Target, a bacterial ParE-like toxin domain-containing protein: MKSHATGRFWSRYRALPPPVQAQALKQYRLWLRDPTHPSLHFKPVGCLWSVRVTRSVRALGVRDGETMVWFWIGSHDEYERIIKE

Starting design, a 63-residue minibinder: SLRDDLDELAAFRRNIMKQYRDWVRKNAGTAKNKKLAKRVAAMLAGVFEDLYEDIMEYHRRLQ

In silico complex, binder last:
């Protein structure tokens, strides 16, 4: 998998608490190794792709073949308002 | 080159929008899925804008 993260993604990432930033990097490295790992919960939601960073934090991307572009990271509550409401 | 990067973005956008349209065709029969489709469209527009700005900023810094 090749990946890129947008400027907007990085802005949101930098606003997260440092432990969450560290967990996001850990989950990113795991995703590079094994995107099917159960802790990632890597799945399509519509034409977007969702991944679990922590119990309370999700990230969203778009996928074209082997390329991912991560464009959003945020709280599970905000994620649910985007995806379910 | 700037031209190559913009061509790559155009191809990526075309593929992503095809995926979006295919998903909408198959799934947007409910009020919930119509709302989701609308939000996804807005977010995709933002992604393409962000990628365009990333490309332009990169090339501005080179010059």
């Amino acid at each position: 998998m090749k990946s890129h993260a947008t400027g907007r993604f990085w802005s949101r990432y930098r606003a997260l608490p440092p432990p969450v930033q560290a967990q996001a990097l850990k989950q990113y490295r795991l995703w590079l190794r094994d995107p099917t790992h159960p802790s990632l919960h890597f799945k399509p939601v519509g034409c977007l792709w969702s991944v679990r960073v922590t119990r309370s934090v999700r990230a969203l991307g778009v996928r074209d073949g082997e390329t991912m572009v991560w464009f959003w990271i945020g709280s599970h509550d905000e994620y649910e308002r985007i995806i379910k409401e | 080159s700037l031209r190559d990067d913009l061509d790559e973005l155009a191809a990526f956008r075309r593929n992503i929008m095809k995926q979006y349209r295919d998903w909408v065709r198959k799934n947007a029969g409910t009020a919930k899925n119509k709302k989701l489709a609308k939000r996804v469209a807005a977010m995709l527009a933002g992604v393409f804008e962000d990628l365009y700005e990333d490309i332009m900023e990169y090339h501005r810094r080179l010059q």

Two binder helices lie across target strands carrying Leu48, Val62, Asp64, Val69 and Phe71. Around them, the site takes in target Thr6 to Arg8, the Gly46–Cys47 loop and the C-terminal stretch from Arg81 to Glu85. None of these binders was made or assayed; all structures and binding effects are predictions. Each variant is compared with the parent sequence, meaning the best design so far.

## Variant 1: K35L

Binder Lys35, on helix 2, hydrogen-bonds to the backbone of target Glu85. Replacing it with leucine is predicted to be harmless. Leucine only grazes Glu85, so the hydrogen bond probably contributes little. The mutation is not kept.

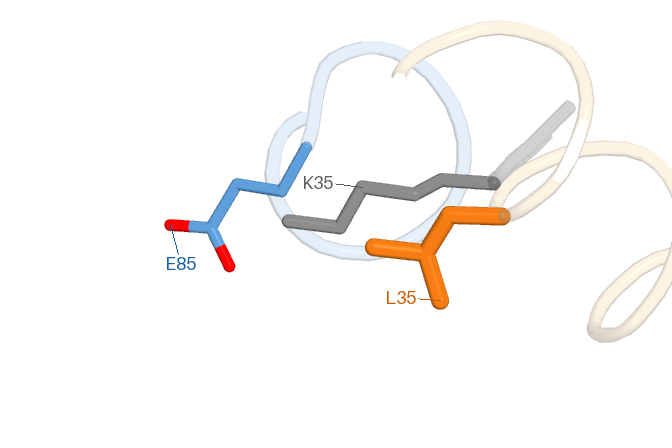
K35L beside target Glu85, with the old side chain gray, the new one orange and target residues blue. These views use one predicted model apiece and draw its polar contacts as dashes; the text goes by what most predictions agree on, which may be fewer bonds.

## Variant 2: W23L/M43F

Binder Trp23, on helix 1, rests against target Gly46, while Met43, on helix 2, meets target Phe71 and Ile82. Computed binding goes down, and the pair is dropped. Both new residues keep those partners, but binder Ile16 loses target Val62. A smaller cover over the loop or a rigid ring at 43 could be responsible.

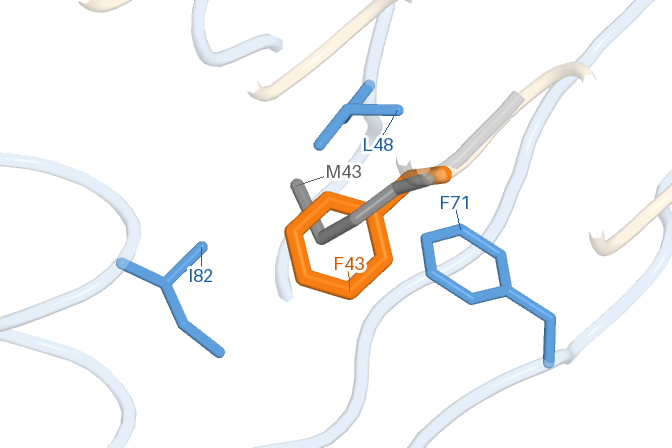
M43F with target Leu48, Phe71 and Ile82.

## Variant 3: R39K

On helix 2, binder Arg39 lies against target Ile82 and Glu85 and hydrogen-bonds to their backbones. The modelled interaction holds steady with lysine. It bonds to the backbones of target Arg81 and Glu85, apparently doing a similar job. Arg39 stays.

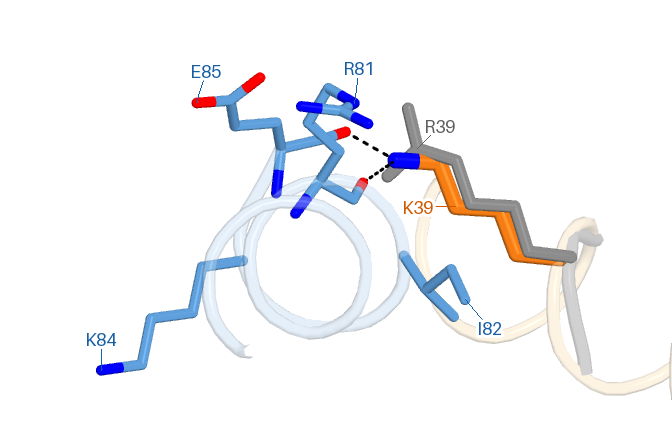
R39K with target Arg81, Ile82, Lys84 and Glu85.

## Variant 4: N15H

Binder Asn15, on helix 1, hydrogen-bonds to target Asp64. Histidine leaves predicted binding about the same and is not adopted. It preserves the bond, which may explain the tie, and a new contact between binder Lys32 and target Lys84 brings no evident gain.

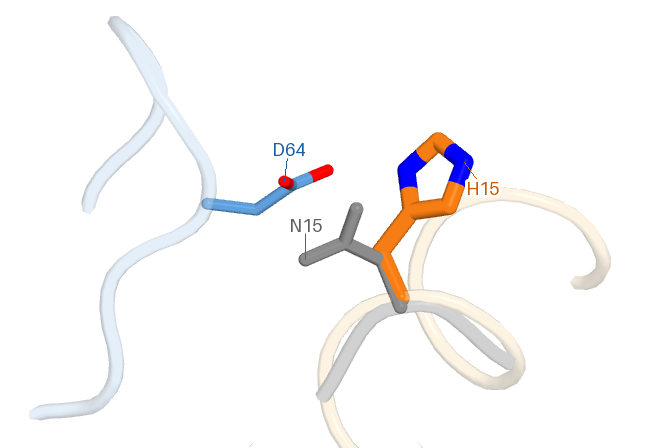
N15H with target Asp64.

## Variant 5: F12H

The ring of binder Phe12, on helix 1, sits against target Val62, Asp64 and Val69. Histidine here is predicted to be harmless. It hydrogen-bonds to Asp64 and touches target Thr67, perhaps offsetting the lost valine contacts. The parent sequence is unchanged.

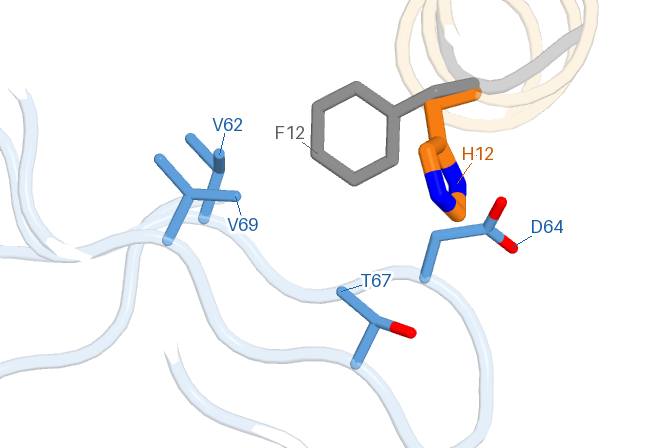
F12H with target Val62, Asp64, Thr67 and Val69.

## Variant 6: D50A

Binder Asp50, on helix 2, touches target Thr6 and forms a salt bridge with target Arg8. Alanine is predicted to boost binding, and D50A enters the parent sequence. Ala50 still meets both residues, while binder Glu53 takes over the salt bridge and binder Asp54 settles against Thr6, although binder Ile16 loses target Val62. The smaller side chain may let Arg8 pair with a better-placed acid.

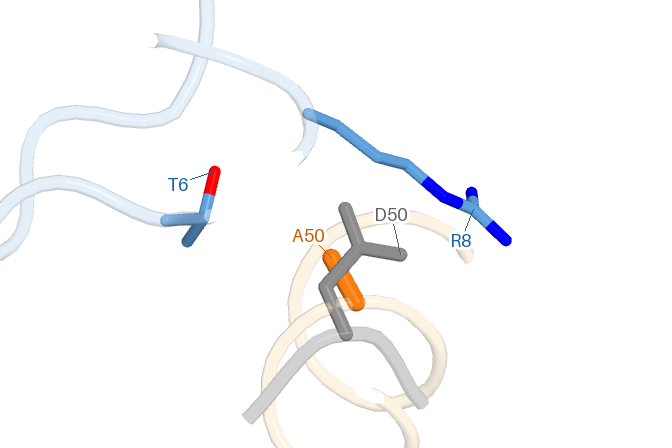
D50A with target Thr6 and Arg8.

## Variant 7: E53I

Binder Glu53, on helix 2, now pairs with target Arg8. With isoleucine, the modelled interaction gets weaker, so Glu53 stays. Ile53 finds no lasting contact, and binder Asp54 loses its packing against target Thr6. This supports the idea that the relocated salt bridge matters.

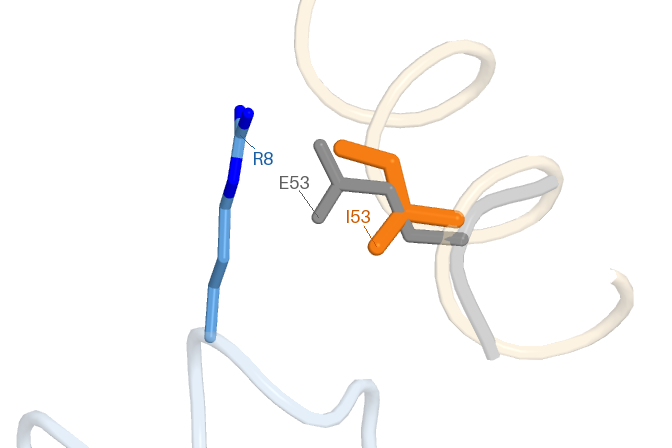
E53I with target Arg8.

## Variant 8: N15R

Arginine replaces binder Asn15, the neutral hydrogen-bond partner of target Asp64. This variant is expected to be a stronger binder and becomes the parent sequence. Arg15 forms a salt bridge with Asp64, and target Val62 regains binder Ile16 while losing binder Phe12. Since histidine made no difference earlier, a full positive charge with longer reach is the likely advantage.

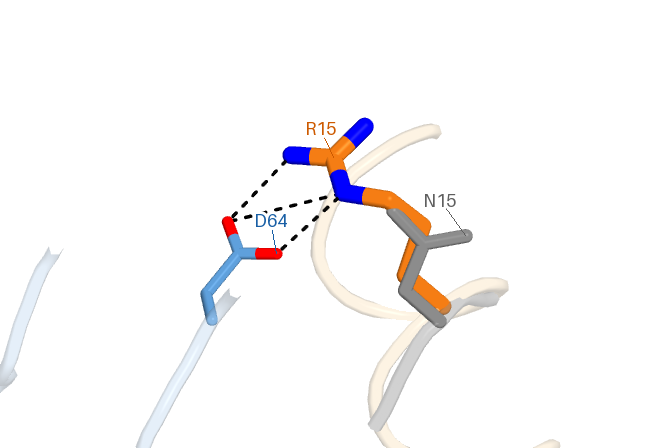
N15R with target Asp64.

## Variant 9: F12G/K35R

Binder Phe12 contacts target Asp64 and Val69, while Lys35 by now only brushes target Glu85. Together the mutations are predicted to be helpful, and both are carried forward. Gly12 scarcely reaches Asp64, and Arg35 is as peripheral as the lysine was. The contacts do not explain the gain, and neither mutation can be credited alone.

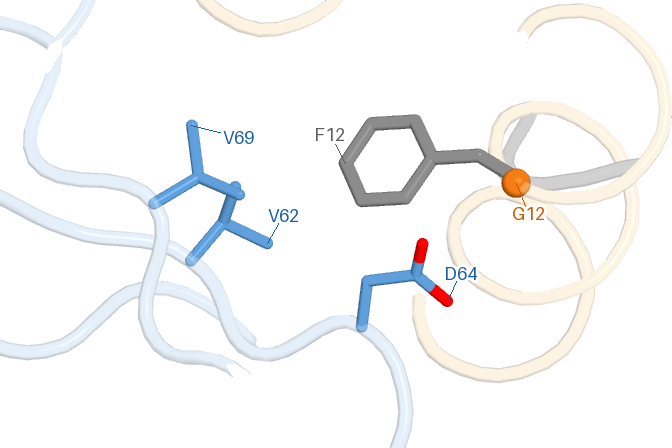
F12G with target Val62, Asp64 and Val69.

## Variant 10: V40I

Binder Val40, on helix 2, leans on target Leu48. Computed binding hardly moves with isoleucine, and valine stays. The larger side chain also reaches target Gly46, but binder Met43 loses target Leu60, so the changes may cancel.

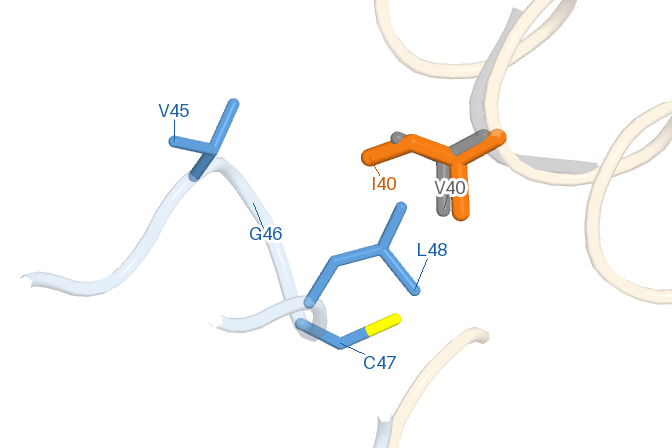
V40I with target Val45, Gly46, Cys47 and Leu48.

## Variant 11: L36E/L44Y

On helix 2, binder Leu36 covers target Val45 and Ile83, and Leu44 fits against target Leu48 and Val62. The pair is predicted to diminish binding sharply and is dropped. Glu36 has no stable contact, Tyr44 meets target Cys47, and the binder shifts. Its Tyr20, Val40 and Met43 lose target Cys47, Leu48 and Leu60, respectively. A charge and a bulky ring probably disrupt this hydrophobic surface, though their shares are unknown.

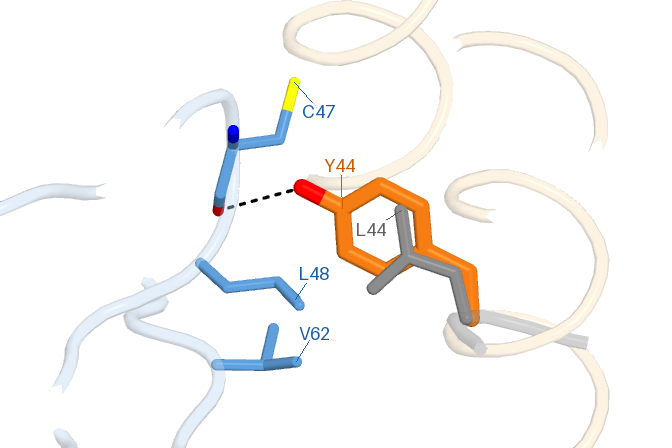
L44Y with target Cys47, Leu48 and Val62.

## Variant 12: L44Q

Binder Leu44, against target Leu48 and Val62, now changes alone. Glutamine is predicted to be harmful, so leucine remains. Gln44 only skims those residues and target Cys47, suggesting that a polar amide suits the patch poorly. New contacts from binder Val47, Leu51 and Asp54 to target Val62, Val69 and Thr6 do not compensate.

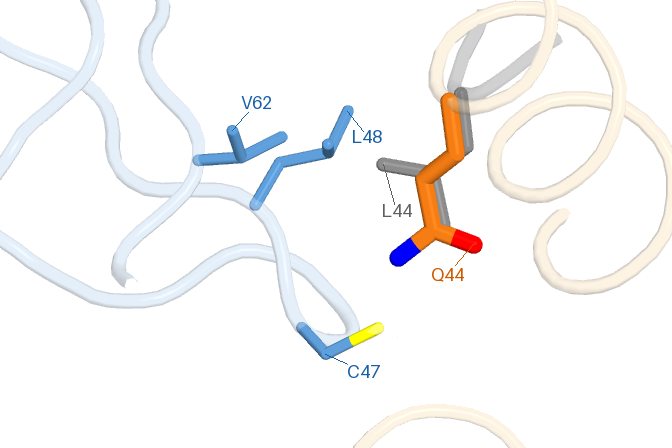
L44Q with target Cys47, Leu48 and Val62.

## Variant 13: E49I

Binder Glu49, on helix 2, makes another salt bridge with target Arg8. Isoleucine has little effect on modelled binding and is not kept. It makes only glancing contact with Arg8, while binder Asp54 gains target Thr6. This bridge appears more dispensable than that of Glu53.

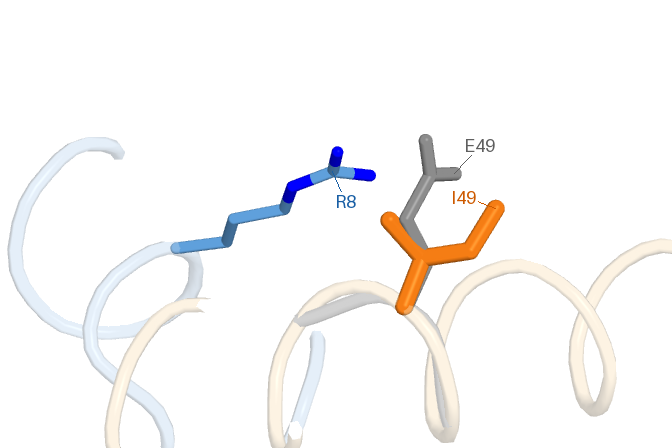
E49I with target Arg8.

## Variant 14: G12F/M43L

Binder Gly12 hardly meets target Asp64, whereas Met43 nestles among target Leu48, Leu60, Phe71, Trp72 and Ile82. The variant is expected to bind about as well as the parent sequence, which stands. Phe12 recovers target Asp64 and Val69, while Leu43 lacks the Leu60 and Trp72 contacts. Leucine seems tolerable here, although opposing effects could be hidden in the pair.

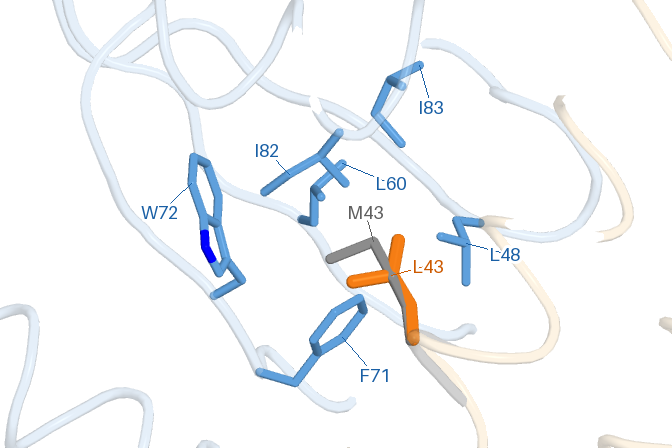
M43L with target Leu48, Leu60, Phe71, Trp72, Ile82 and Ile83.

## Variant 15: R35N

Binder Arg35 has only marginal contact with target Glu85. Asparagine is predicted to be harmless but is not adopted. It has no consistent target partner, suggesting that position 35 needs no positive charge.

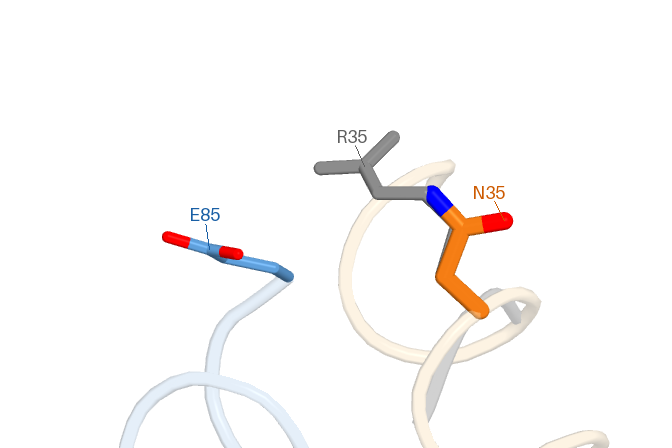
R35N with target Glu85.

## Variant 16: R35F/A50G

Binder Arg35 grazes target Glu85, and Ala50 touches target Thr6 and Arg8. Computed binding stays level, and neither mutation is kept. Phe35 rests on Glu85, Gly50 gives up most of alanine's contact, and binder Gly46 gains a backbone hydrogen bond to Arg8. These gains and losses may balance.

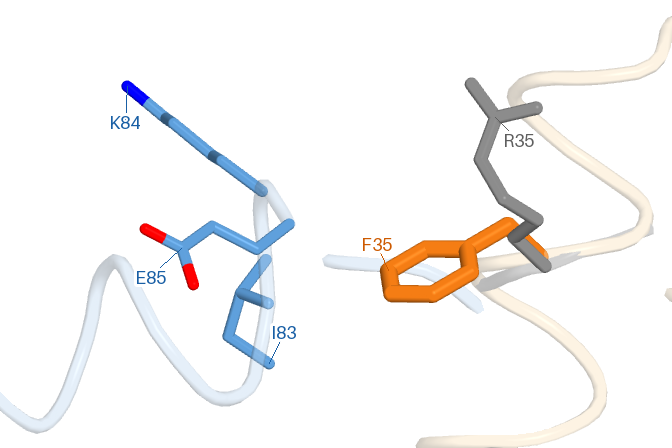
R35F with target Ile83, Lys84 and Glu85.

## Variant 17: R15E/R39I

Binder Arg15 pairs with target Asp64, and Arg39 lies against target Glu85. The modelled interaction gets much weaker, so both arginines stay. Glu15 loses the salt bridge and only brushes Asp64 and target Gly65, while Ile39 meets target Ile82. Repulsion between the two acids is a plausible cause, but removing a positive charge near the target's C-terminus may also contribute.

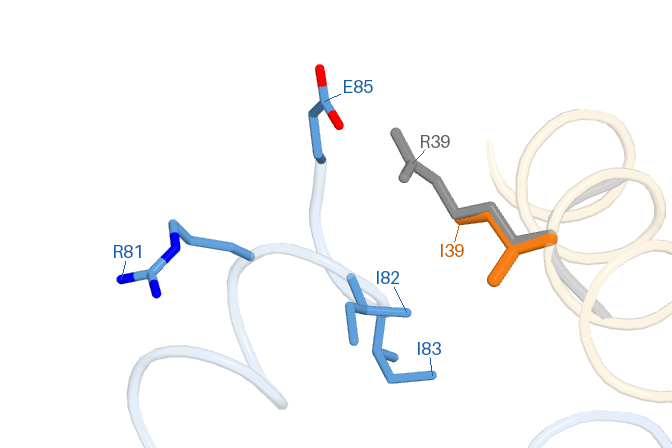
R39I with target Arg81, Ile82, Ile83 and Glu85.

## Variant 18: E49Q

Binder Glu49, salt-bridged to target Arg8, becomes a neutral amide of similar size. Predicted binding is essentially unchanged, and Glu49 remains. Gln49 scarcely contacts Arg8, again suggesting that this charge is optional.

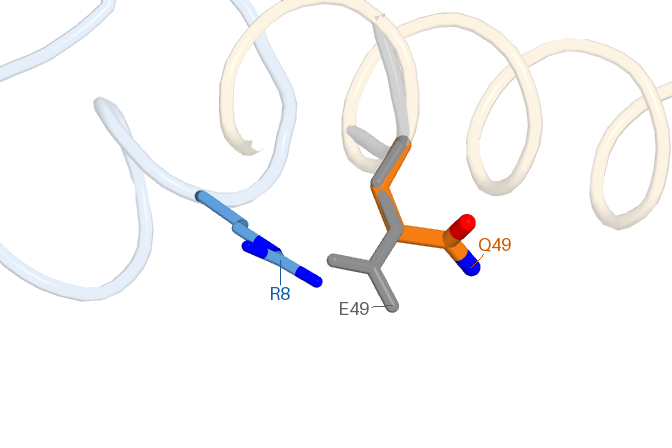
E49Q with target Arg8.

## Variant 19: R39K/V40I

Binder Arg39 touches target Glu85, and Val40 touches target Leu48. The combination is predicted to be harmless and is not carried forward. Lys39 bonds to the backbone of target Arg81 and meets Ile82, Ile40 adds target Gly46, and binder Met43 loses target Leu60. As they did separately, these conservative mutations seem to exchange comparable contacts.

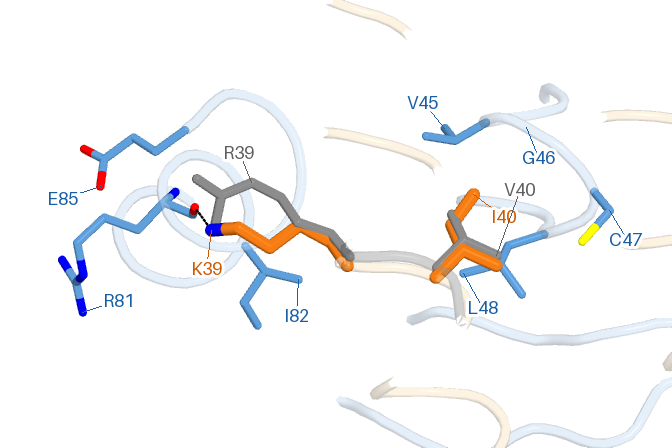
R39K/V40I with target Val45, Gly46, Cys47, Leu48, Arg81, Ile82 and Glu85.

## Final design and target preferences

The best design carries F12G/N15R/K35R/D50A and is expected to be a much stronger binder than the start: SLRDDLDELAAGRRRIMKQYRDWVRKNAGTAKNKRLAKRVAAMLAGVFEALYEDIMEYHRRLQ

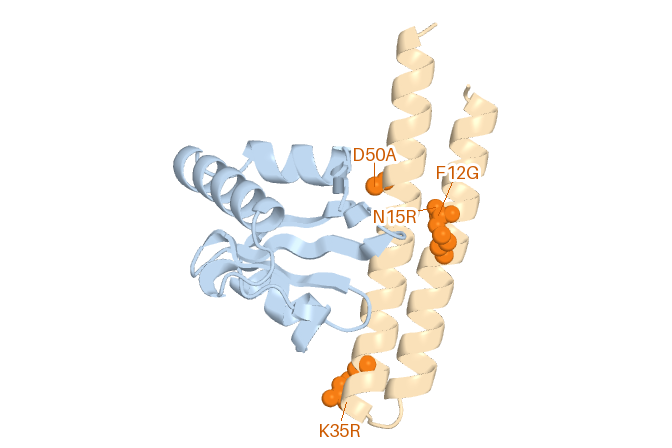
The final complex, with the target pale blue, the binder pale orange and side chains that differ from the start as orange spheres.

The predictions favor a hydrophobic face on helix 2, with binder Leu36, Val40, Met43, Leu44 and Val47 covering the target surface around Leu48, Val62, Phe71, Ile82 and Ile83. Aliphatic side chains suit it, and isoleucine is tolerated at 40. On helix 1, binder Ile16, Tyr20 and Trp23 extend the packing, and Gln19 bonds to the backbone of target Arg63.

At the edges, the models prefer arginine at binder position 15 for target Asp64, and a small residue at 50 with glutamate at 53 for target Arg8. Arginine or lysine serves at binder position 39, while 12, 35 and 49 accept varied side chains.

The predictions argue against a polar amide at 44 and against losing the acid at 53. They also disfavor W23L/M43F and, more strongly, L36E/L44Y and R15E/R39I, though that evidence applies only to the pairs.